# Minibinder mutations against a DUF4351 domain-containing protein

The target is a DUF4351 domain-containing protein from a Gemmatimonadota bacterium.

Target sequence: MWERVSEIRDQVHRDGVRKGREQGLEQGRAQGRRAEGRALVGRLATRKFGAETAEQLSRVLEDIADPERLAEVADAIIDCDSDAELFARVEG

Starting binder sequence: MSEEEEELTEEEEEERKRRMRKVFKEVIKLFPRKTRRKLEEMIDVADKSGPDSWFLVALVIKRRAERELSKEEREEIKRKFKELEE

Folding the sequences together gives this model.
Amino acid sequence: MWERVSEIRDQVHRDGVRKGREQGLEQGRAQGRRAEGRALVGRLATRKFGAETAEQLSRVLEDIADPERLAEVADAIIDCDSDAELFARVEG
Amino acid sequence: MSEEEEELTEEEEEERKRRMRKVFKEVIKLFPRKTRRKLEEMIDVADKSGPDSWFLVALVIKRRAERELSKEEREEIKRKFKELEE
Repeated sequence: MWERVSEIRDQVHRDGVRKGREQGLEQGRAQGRRAEGRALVGRLATRKFGAETAEQLSRVLEDIADPERLAEVADAIIDCDSDAELFARVEG
Repeated sequence: MSEEEEELTEEEEEERKRRMRKVFKEVIKLFPRKTRRKLEEMIDVADKSGPDSWFLVALVIKRRAERELSKEEREEIKRKFKELEE
């Protein structure tokens, strides 16, 4: 990820590539990061707490666009020992 | 740009994933064992996910480093992640 996509994008930026197209590509990359972030959170929750908990969590996450918020949720999943604790941290 | 320039071959993608996994696993060695094991689990899941998943893992590592690691250790993490970009 970082080397293939990030490295190419950094070099293109340094070469003065078209601003308008770069803004569109950055927005697309941000949306992709959010979608894959939610998918990662879902997989973590499934592995640790099971599919039912992961589905419940996905409903809570549906409106979350902020990557720092998603990181907070992922952090909570790996920290918590129960789904009750998880939801207290995520929703609280 | 062409789709070919933005997409690597399957072999090239696997090599970049291996380098990413290796650097992330090196970075988490700086954490206490309990945290390291938890982050390793996340890395294993990210390795089986799309490449943008690593961005979220990096954010989690940053949050944990701010809470658990020294300034010097946080700078080492930044250096290792920058090596991936170079």

All structures and binding effects described here are computed, not measured.

## M42V, V45I, F55Y

Together, M42V, V45I and F55Y leave predicted binding about the same, so the starting design remains the incumbent. In binder helix 2, Val42 keeps methionine's contacts with target Leu44 and Ile78 but not Ala74, while Ile45 meets the same residues as valine. Tyr55, in helix 3, adds target Val5, Arg9 and Pro67. The pose shifts and binder Lys38 loses its salt bridge to target Asp79, so gains and losses may cancel.

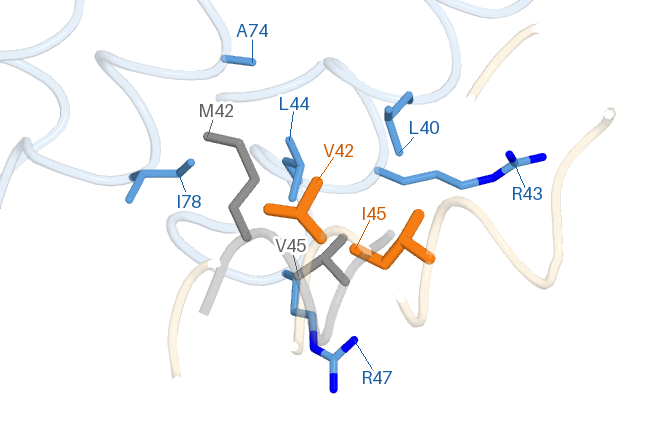
V45I and M42V near target Leu40, Arg43, Leu44, Arg47, Ala74 and Ile78, with old side chains gray, new ones orange and target residues blue. The close-ups each come from a single predicted structure, whose polar contacts are dashed; a bond that most other predictions lack is treated as absent in the text.

## L8Y, S49W, F55W, R63Y

The candidate with L8Y, S49W, F55W and R63Y is expected to be a weaker binder. Trp55 makes wider contact than phenylalanine in a shifted pose, but two polar links disappear. Trp49 rests against target Arg43 without serine's hydrogen bond, and Tyr63 cannot reproduce arginine's salt bridge to target Asp75. The added aromatic surface apparently fails to compensate. Binder position 8 stays off the interface.

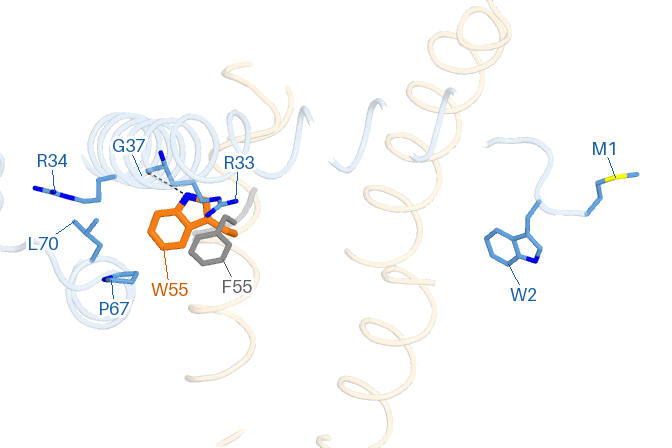
F55W with target Arg33, Gly37, Pro67 and Leu70.

## F55M, L56E, R63E, L84F

Combining F55M, L56E, R63E and L84F is computed to be strongly unfavorable. No reliable complex emerges, so only the old contacts offer clues. Binder Leu56 sits among target Gly37, Leu40, Leu70 and Ala71, a nonpolar patch ill suited to a carboxylate. Glu63 would put negative charge where arginine pairs with target Asp75. Either could contribute, but neither is tested alone.

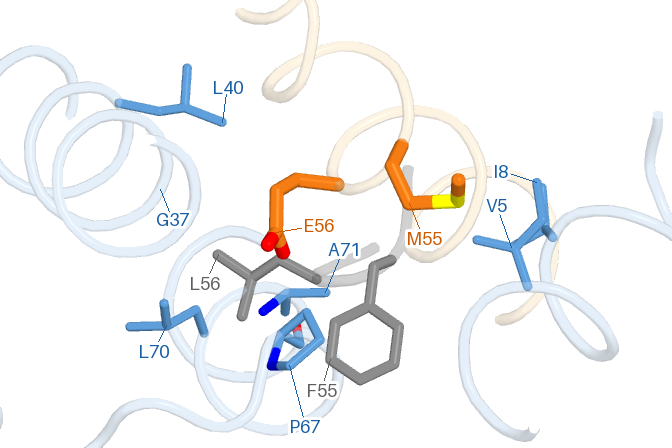
L56E and F55M with target Gly37, Leu40, Pro67, Leu70 and Ala71.

## E6Y, P51V, R63K

Predicted binding is essentially unchanged by E6Y, P51V and R63K. Binder Lys63 still lies against target Ala71 and Glu72, and its salt bridge goes to Glu72 instead of Asp75. Keeping a positive charge by this acidic stretch may be enough. Binder positions 6 and 51 are marginal to the interface before and after.

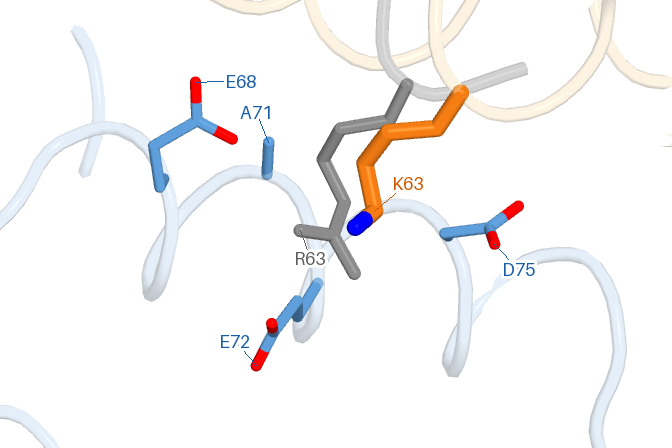
R63K with target Glu68, Ala71, Glu72 and Asp75.

## E41T, M42Q, A46R

With E41T, M42Q and A46R, all in helix 2, the candidate is expected to be a much weaker binder. Gln42 brings a polar amide against target Leu44 and Ile78, which probably prefer a hydrocarbon neighbor. Thr41 and Arg46 only graze the target, as their predecessors do. The binder also moves, and its Ser49 loses the hydrogen bond to target Arg43.

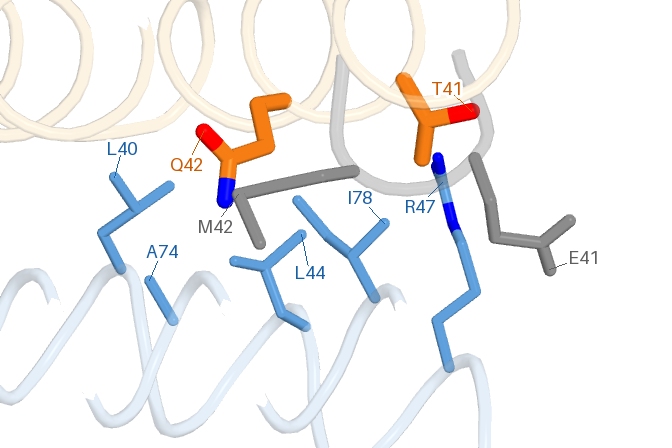
M42Q and E41T with target Leu40, Leu44, Arg47, Ala74 and Ile78.

## R16W, V60A, E86P

R16W, V60A and E86P are together computed to be highly unfavorable. Binder Val60, in helix 3, sits against target Ala71 and Asp75, whereas the smaller alanine only brushes Asp75 in a shifted pose. That lost packing is a plausible cause. Trp16 in helix 1 and Pro86 at the chain's end make only fleeting target contact.

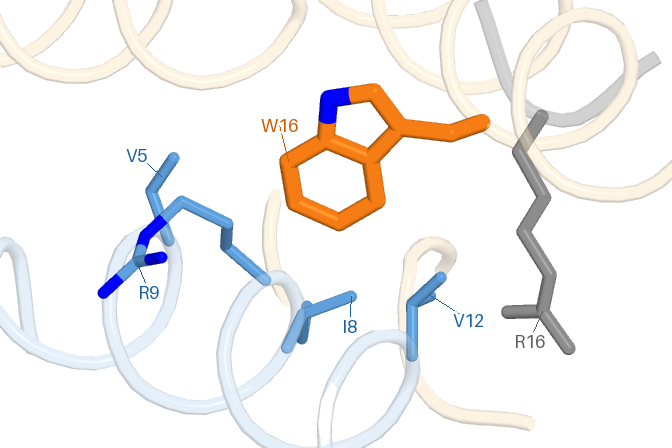
R16W near target Val5, Ile8, Arg9 and Val12, with the old binder overlaid on the new pose.

## M20A, M42I, S49L, F55Y

The set M20A, M42I, S49L and F55Y is computed to be neutral. Ile42 stays nonpolar, touching target Leu40, Leu44 and Ile78. Leu49 exchanges serine's hydrogen bond for packing against target Ala39, Leu40 and Arg43, and Tyr55 meets target Pro67 instead of Arg33. These look like even trades. Binder position 20 has no lasting target contact.

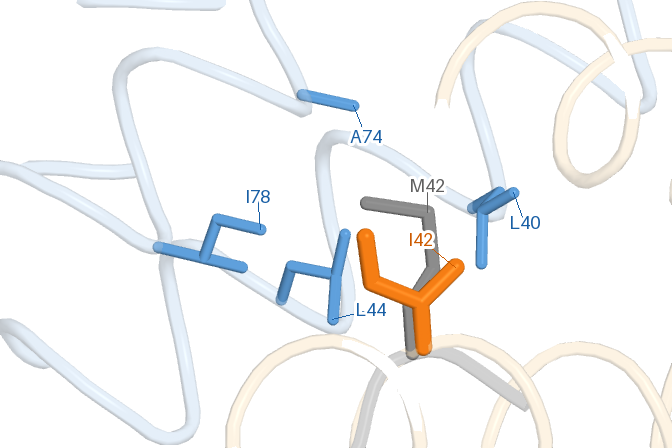
M42I with target Leu40, Leu44, Ala74 and Ile78.

## E4Y, S49I, D52Y

Introducing E4Y, S49I and D52Y gives a candidate that is expected to be a stronger binder, and it becomes the incumbent. At the start of binder helix 3, Asp52 had placed negative charge beside target Glu36. Tyr52 removes that repulsion, keeps the backbone hydrogen bond to Glu36, and extends across target Arg29, Gly32 and Arg33.

Ile49 gives up serine's hydrogen bond but covers target Glu36, Ala39, Leu40 and Arg43, while Tyr4 makes no lasting contact. Better packing and charge relief could both matter, and their shares cannot be separated.

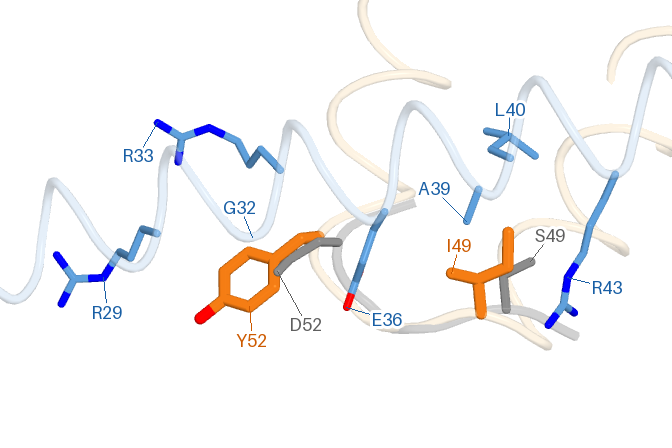
D52Y and S49I with target Arg29, Gly32, Arg33, Glu36, Ala39, Leu40 and Arg43.

## M42V, G50Y, F55D, R64W

M42V, G50Y, F55D and R64W bring no appreciable change in predicted binding. The pose shifts, Val42 retains only target Leu44, and Asp55 largely gives up phenylalanine's contacts with target Arg33 and Pro67. In helix 3, Trp64 replaces salt bridges to target Asp75 and Asp79 with a hydrogen bond to Asp75 and packing against Ile78 and Asp79. Tyr50 remains peripheral. Neither the binder's Phe55 ring nor its Arg64 charge appears essential.

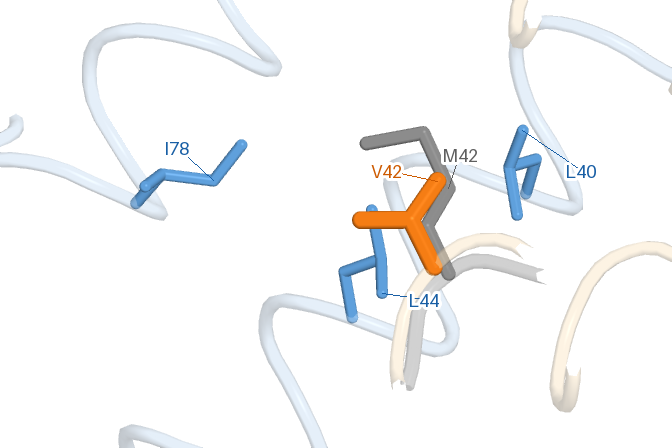
M42V with target Leu40, Leu44 and Ile78, with the old binder overlaid on the new pose.

## E3W, Y52R, F55S

The candidate carrying E3W, Y52R and F55S is expected to bind about as well as the incumbent. Arg52 loses target Arg29 but keeps the backbone hydrogen bond to target Glu36 and adds a salt bridge to it. Both tyrosine and arginine avoid the original charge repulsion, which may be their shared merit. Ser55 hardly reaches the target, and Trp3 makes no steady contact.

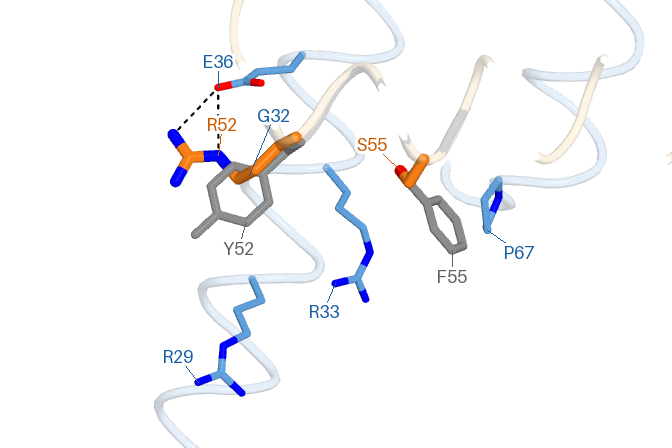
Y52R and F55S with target Arg29, Gly32, Arg33, Glu36 and Pro67.

## E6P, E7N, M42V, V45T

The combination of E6P, E7N, M42V and V45T is computed to be favorable, making this candidate the incumbent. Threonine is close to valine in shape, so Thr45 preserves contact with target Leu40, Arg43 and Leu44 while gaining a hydrogen bond to Arg47. Val42 holds target Leu44 and Ile78 but releases Leu40.

In the binder's opening loop, Pro6 drops a contact with target Leu25 and Asn7 has none. M42V has already appeared in neutral combinations, so the new hydrogen bond is an appealing, though unproven, explanation.

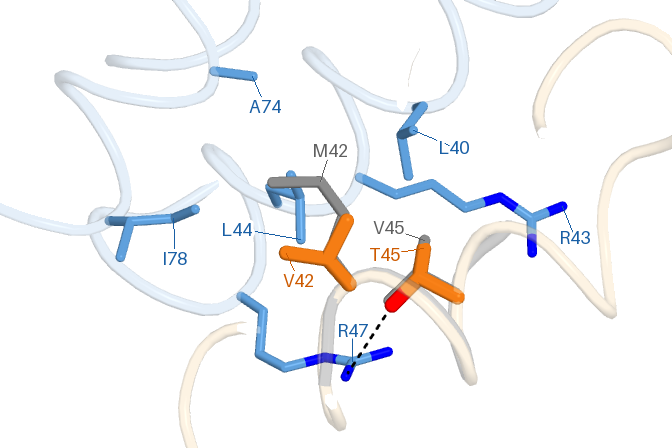
V45T and M42V with target Leu40, Arg43, Leu44, Arg47, Ala74 and Ile78.

## E41K, G50V, L59N

A much weaker binder is expected from E41K, G50V and L59N. In this incumbent, binder Glu41 forms a salt bridge with target Arg47, and lysine reverses the charge and loses the contact. In helix 3, polar Asn59 largely abandons leucine's packing against target Pro67, Glu68 and Ala71. Val50 gains contact with target Glu36, though replacing a loop glycine may strain the turn.

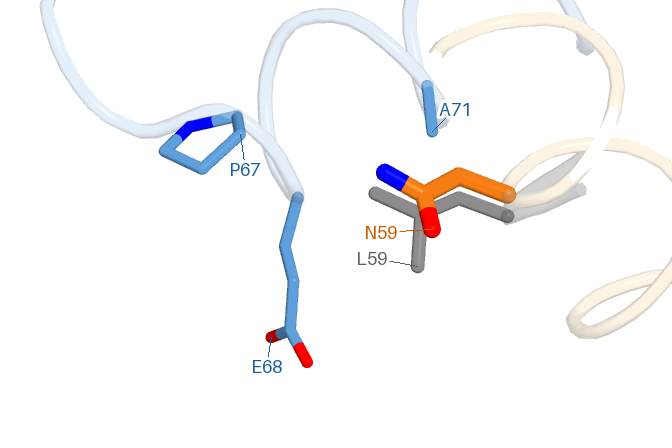
L59N with target Pro67, Glu68 and Ala71.

## K38V, L56V, R67N

K38V, L56V and R67N are computed to be unfavorable as a group. Val38 still touches target Ile78 but loses lysine's salt bridge to Asp79, and Asn67 loses arginine's bridge to target Asp75. The shorter Val56 trades target Gly37 for Pro67 as the pose shifts. Removing two positive partners from the target's acidic face is a likely cost.

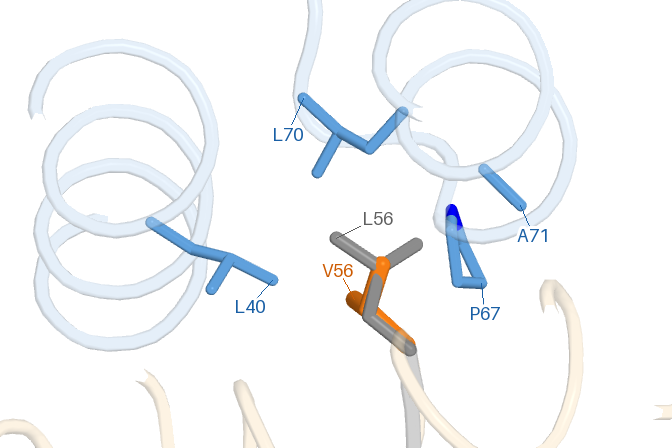
L56V with target Leu40, Pro67, Leu70 and Ala71, with the old binder overlaid on the new pose.

## P51Q, F55W, V60I

With P51Q, F55W and V60I, the candidate is expected to be a weaker binder. Gln51 and Trp55 find no new partners. Ile60 adds target Ala74 to Ala71, but binder Val42 loses target Ile78 and binder Lys38 loses its bridge to target Asp79. Extra bulk at position 60 may disturb the seating of neighboring helix 2.

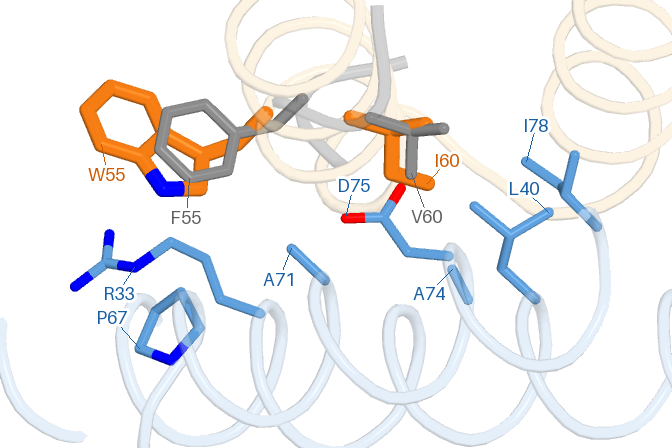
F55W and V60I with target Arg33, Pro67, Ala71 and Ala74.

## K48L, S53N, F55I

The mutations K48L, S53N and F55I are computed to be very unfavorable together. Leu48 loses a faint contact with target Arg43, Asn53 keeps the backbone hydrogen bond to target Glu36 and adds packing there, and Ile55 retains target Arg33 but not Pro67. These modest changes do not explain so large a drop.

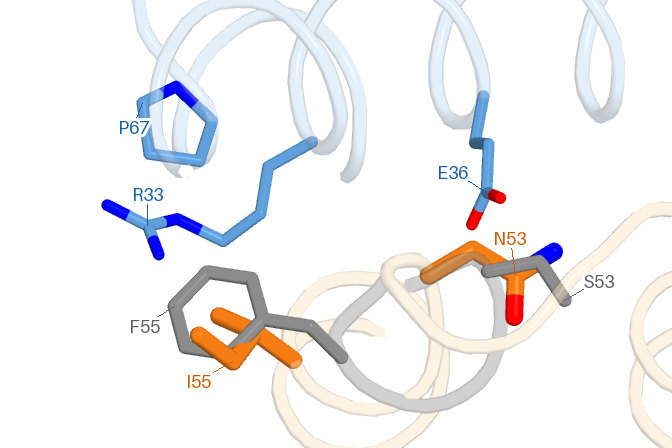
F55I and S53N with target Arg33, Glu36 and Pro67.

## K38R, E41Q, K48D, P51Y

K38R, E41Q, K48D and P51Y yield a candidate expected to be a weaker binder. Arg38 preserves lysine's contacts with target Ile78 and Asp79. Gln41 loses the salt bridge to target Arg47, but Asp48 forms one, and Tyr51 gains a backbone hydrogen bond to target Glu36. With the lost bridge replaced, the contacts leave the decline unexplained.

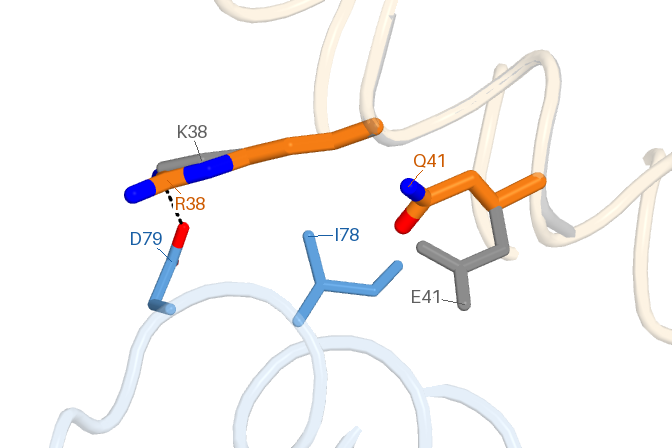
K38R and E41Q with target Ile78 and Asp79, with the old binder overlaid on the new pose.

## V42L, F55Y, V60L

Enlarging three side chains through V42L, F55Y and V60L is computed to be strongly unfavorable. Leu42 gains target Leu40 but loses Ile78, Leu60 moves from target Ala71 to Asp75, and Tyr55 keeps only target Pro67. Binder Lys38 also loses its bridge to target Asp79. Since F55Y has appeared in neutral candidates, poor fit of the leucines seems more likely.

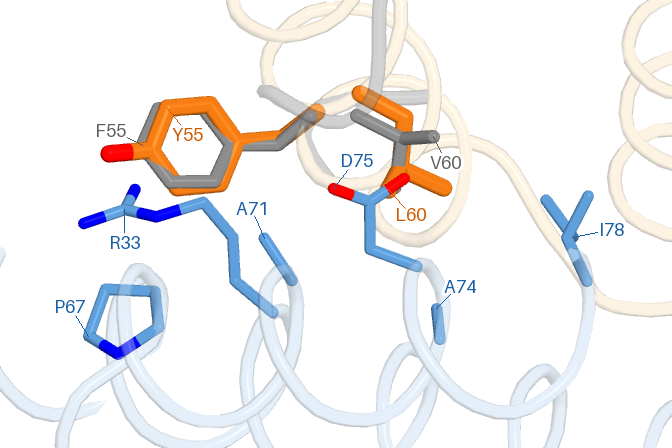
F55Y and V60L with target Arg33, Pro67, Ala71 and Asp75.

## K48E, V57A, R64V

The candidate with K48E, V57A and R64V is expected to be a stronger binder and takes over as the incumbent. In helix 2, Lys48 had offered positive charge near target Arg43. Glu48 instead forms salt bridges with both Arg43 and Arg47, a plausible source of the gain. Binder Glu3 also pairs with target Arg29, despite lying near target Glu26.

The gain comes even though Val64 gives up the bridges to target Asp75 and Asp79, and binder Arg63 loses its own to Asp75. Ala57, like valine, only skims target Leu40.

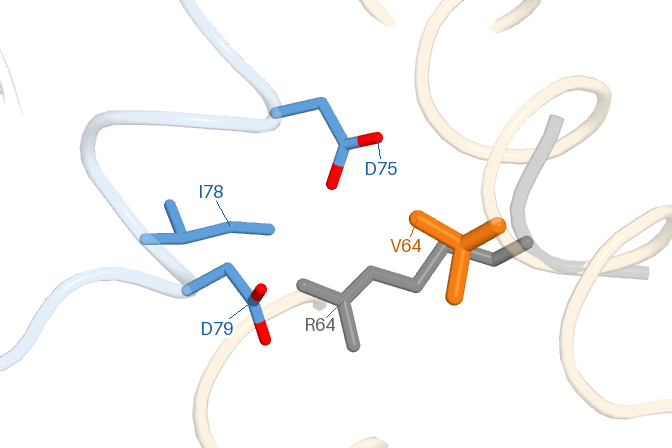
R64V with target Asp75, Ile78 and Asp79.

## P6K, K38R, V60Y

Together, P6K, K38R and V60Y are computed to be highly unfavorable. The bulky Tyr60 leaves target Ala71 for Ala74 and Ile78, while Arg38 nearly loses Ile78 and no longer bridges to Asp79. Arg38 kept both contacts earlier, which suggests crowding by the tyrosine. Lys6 makes no steady contact, but nearby binder Glu3 loses its pairing with target Arg29.

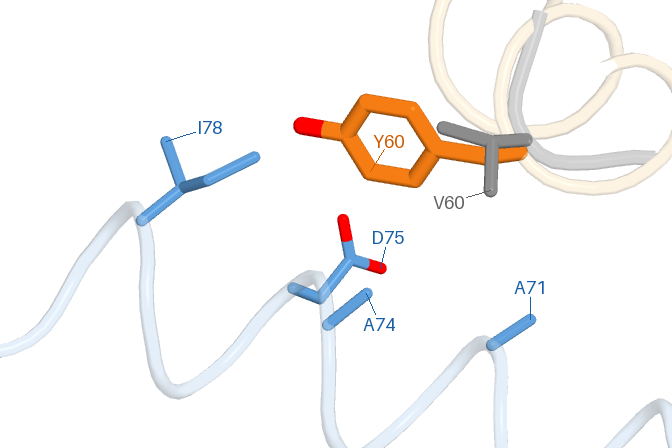
V60Y with target Ala71, Ala74, Asp75 and Ile78, with the old binder overlaid on the new pose.

## What the predictions favor

The best design carries E4Y, E6P, E7N, M42V, V45T, K48E, S49I, D52Y, V57A and R64V. It is expected to be a much stronger binder than the starting design, and its interface is modelled with confidence.

Final binder sequence: MSEYEPNLTEEEEEERKRRMRKVFKEVIKLFPRKTRRKLEEVIDTADEIGPYSWFLAALVIKRVAERELSKEEREEIKRKFKELEE

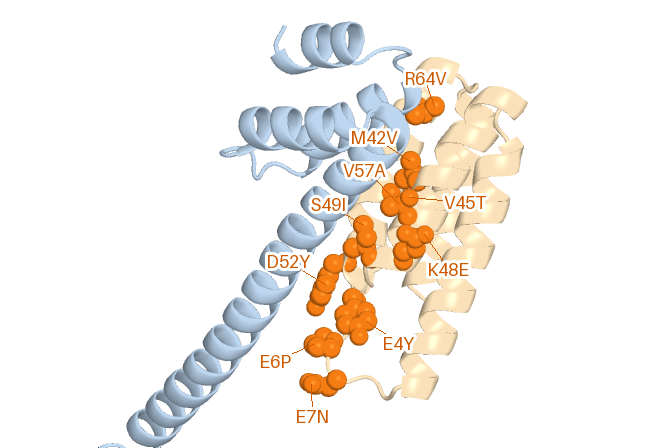
The whole final complex, with the target pale blue, the binder pale orange and side chains that differ from the start as orange spheres.

Because mutations come in groups, preferences at single positions are inferences. The predictions favor a nonpolar core from binder helices 2 and 3: Val42 against target Leu44 and Ile78, Ile49 against target Ala39 and Leu40, Leu56 against target Leu40, Leu70 and Ala71, and Leu59 and Val60 over target Ala71. Position 60 looks especially sensitive to size, since every smaller or larger replacement belongs to a candidate with weaker predicted binding.

Around that core, they favor complementary polar groups. Binder Thr45 and Glu48 suit the target's basic Arg43 and Arg47 patch, while binder Lys38 and Arg67 pair with target Asp79 and Asp75. Binder position 63 appears to suit arginine or lysine near target Glu72. Position 52 suits tyrosine or arginine and, with binder Ser53, makes backbone hydrogen bonds to target Glu36. Binder positions 55 and 64 seem more forgiving.

The predictions argue against polar side chains at binder positions 42, 56 and 59, resizing Val60, negative charge beside target Glu36, and positive charge facing target Arg43 and Arg47.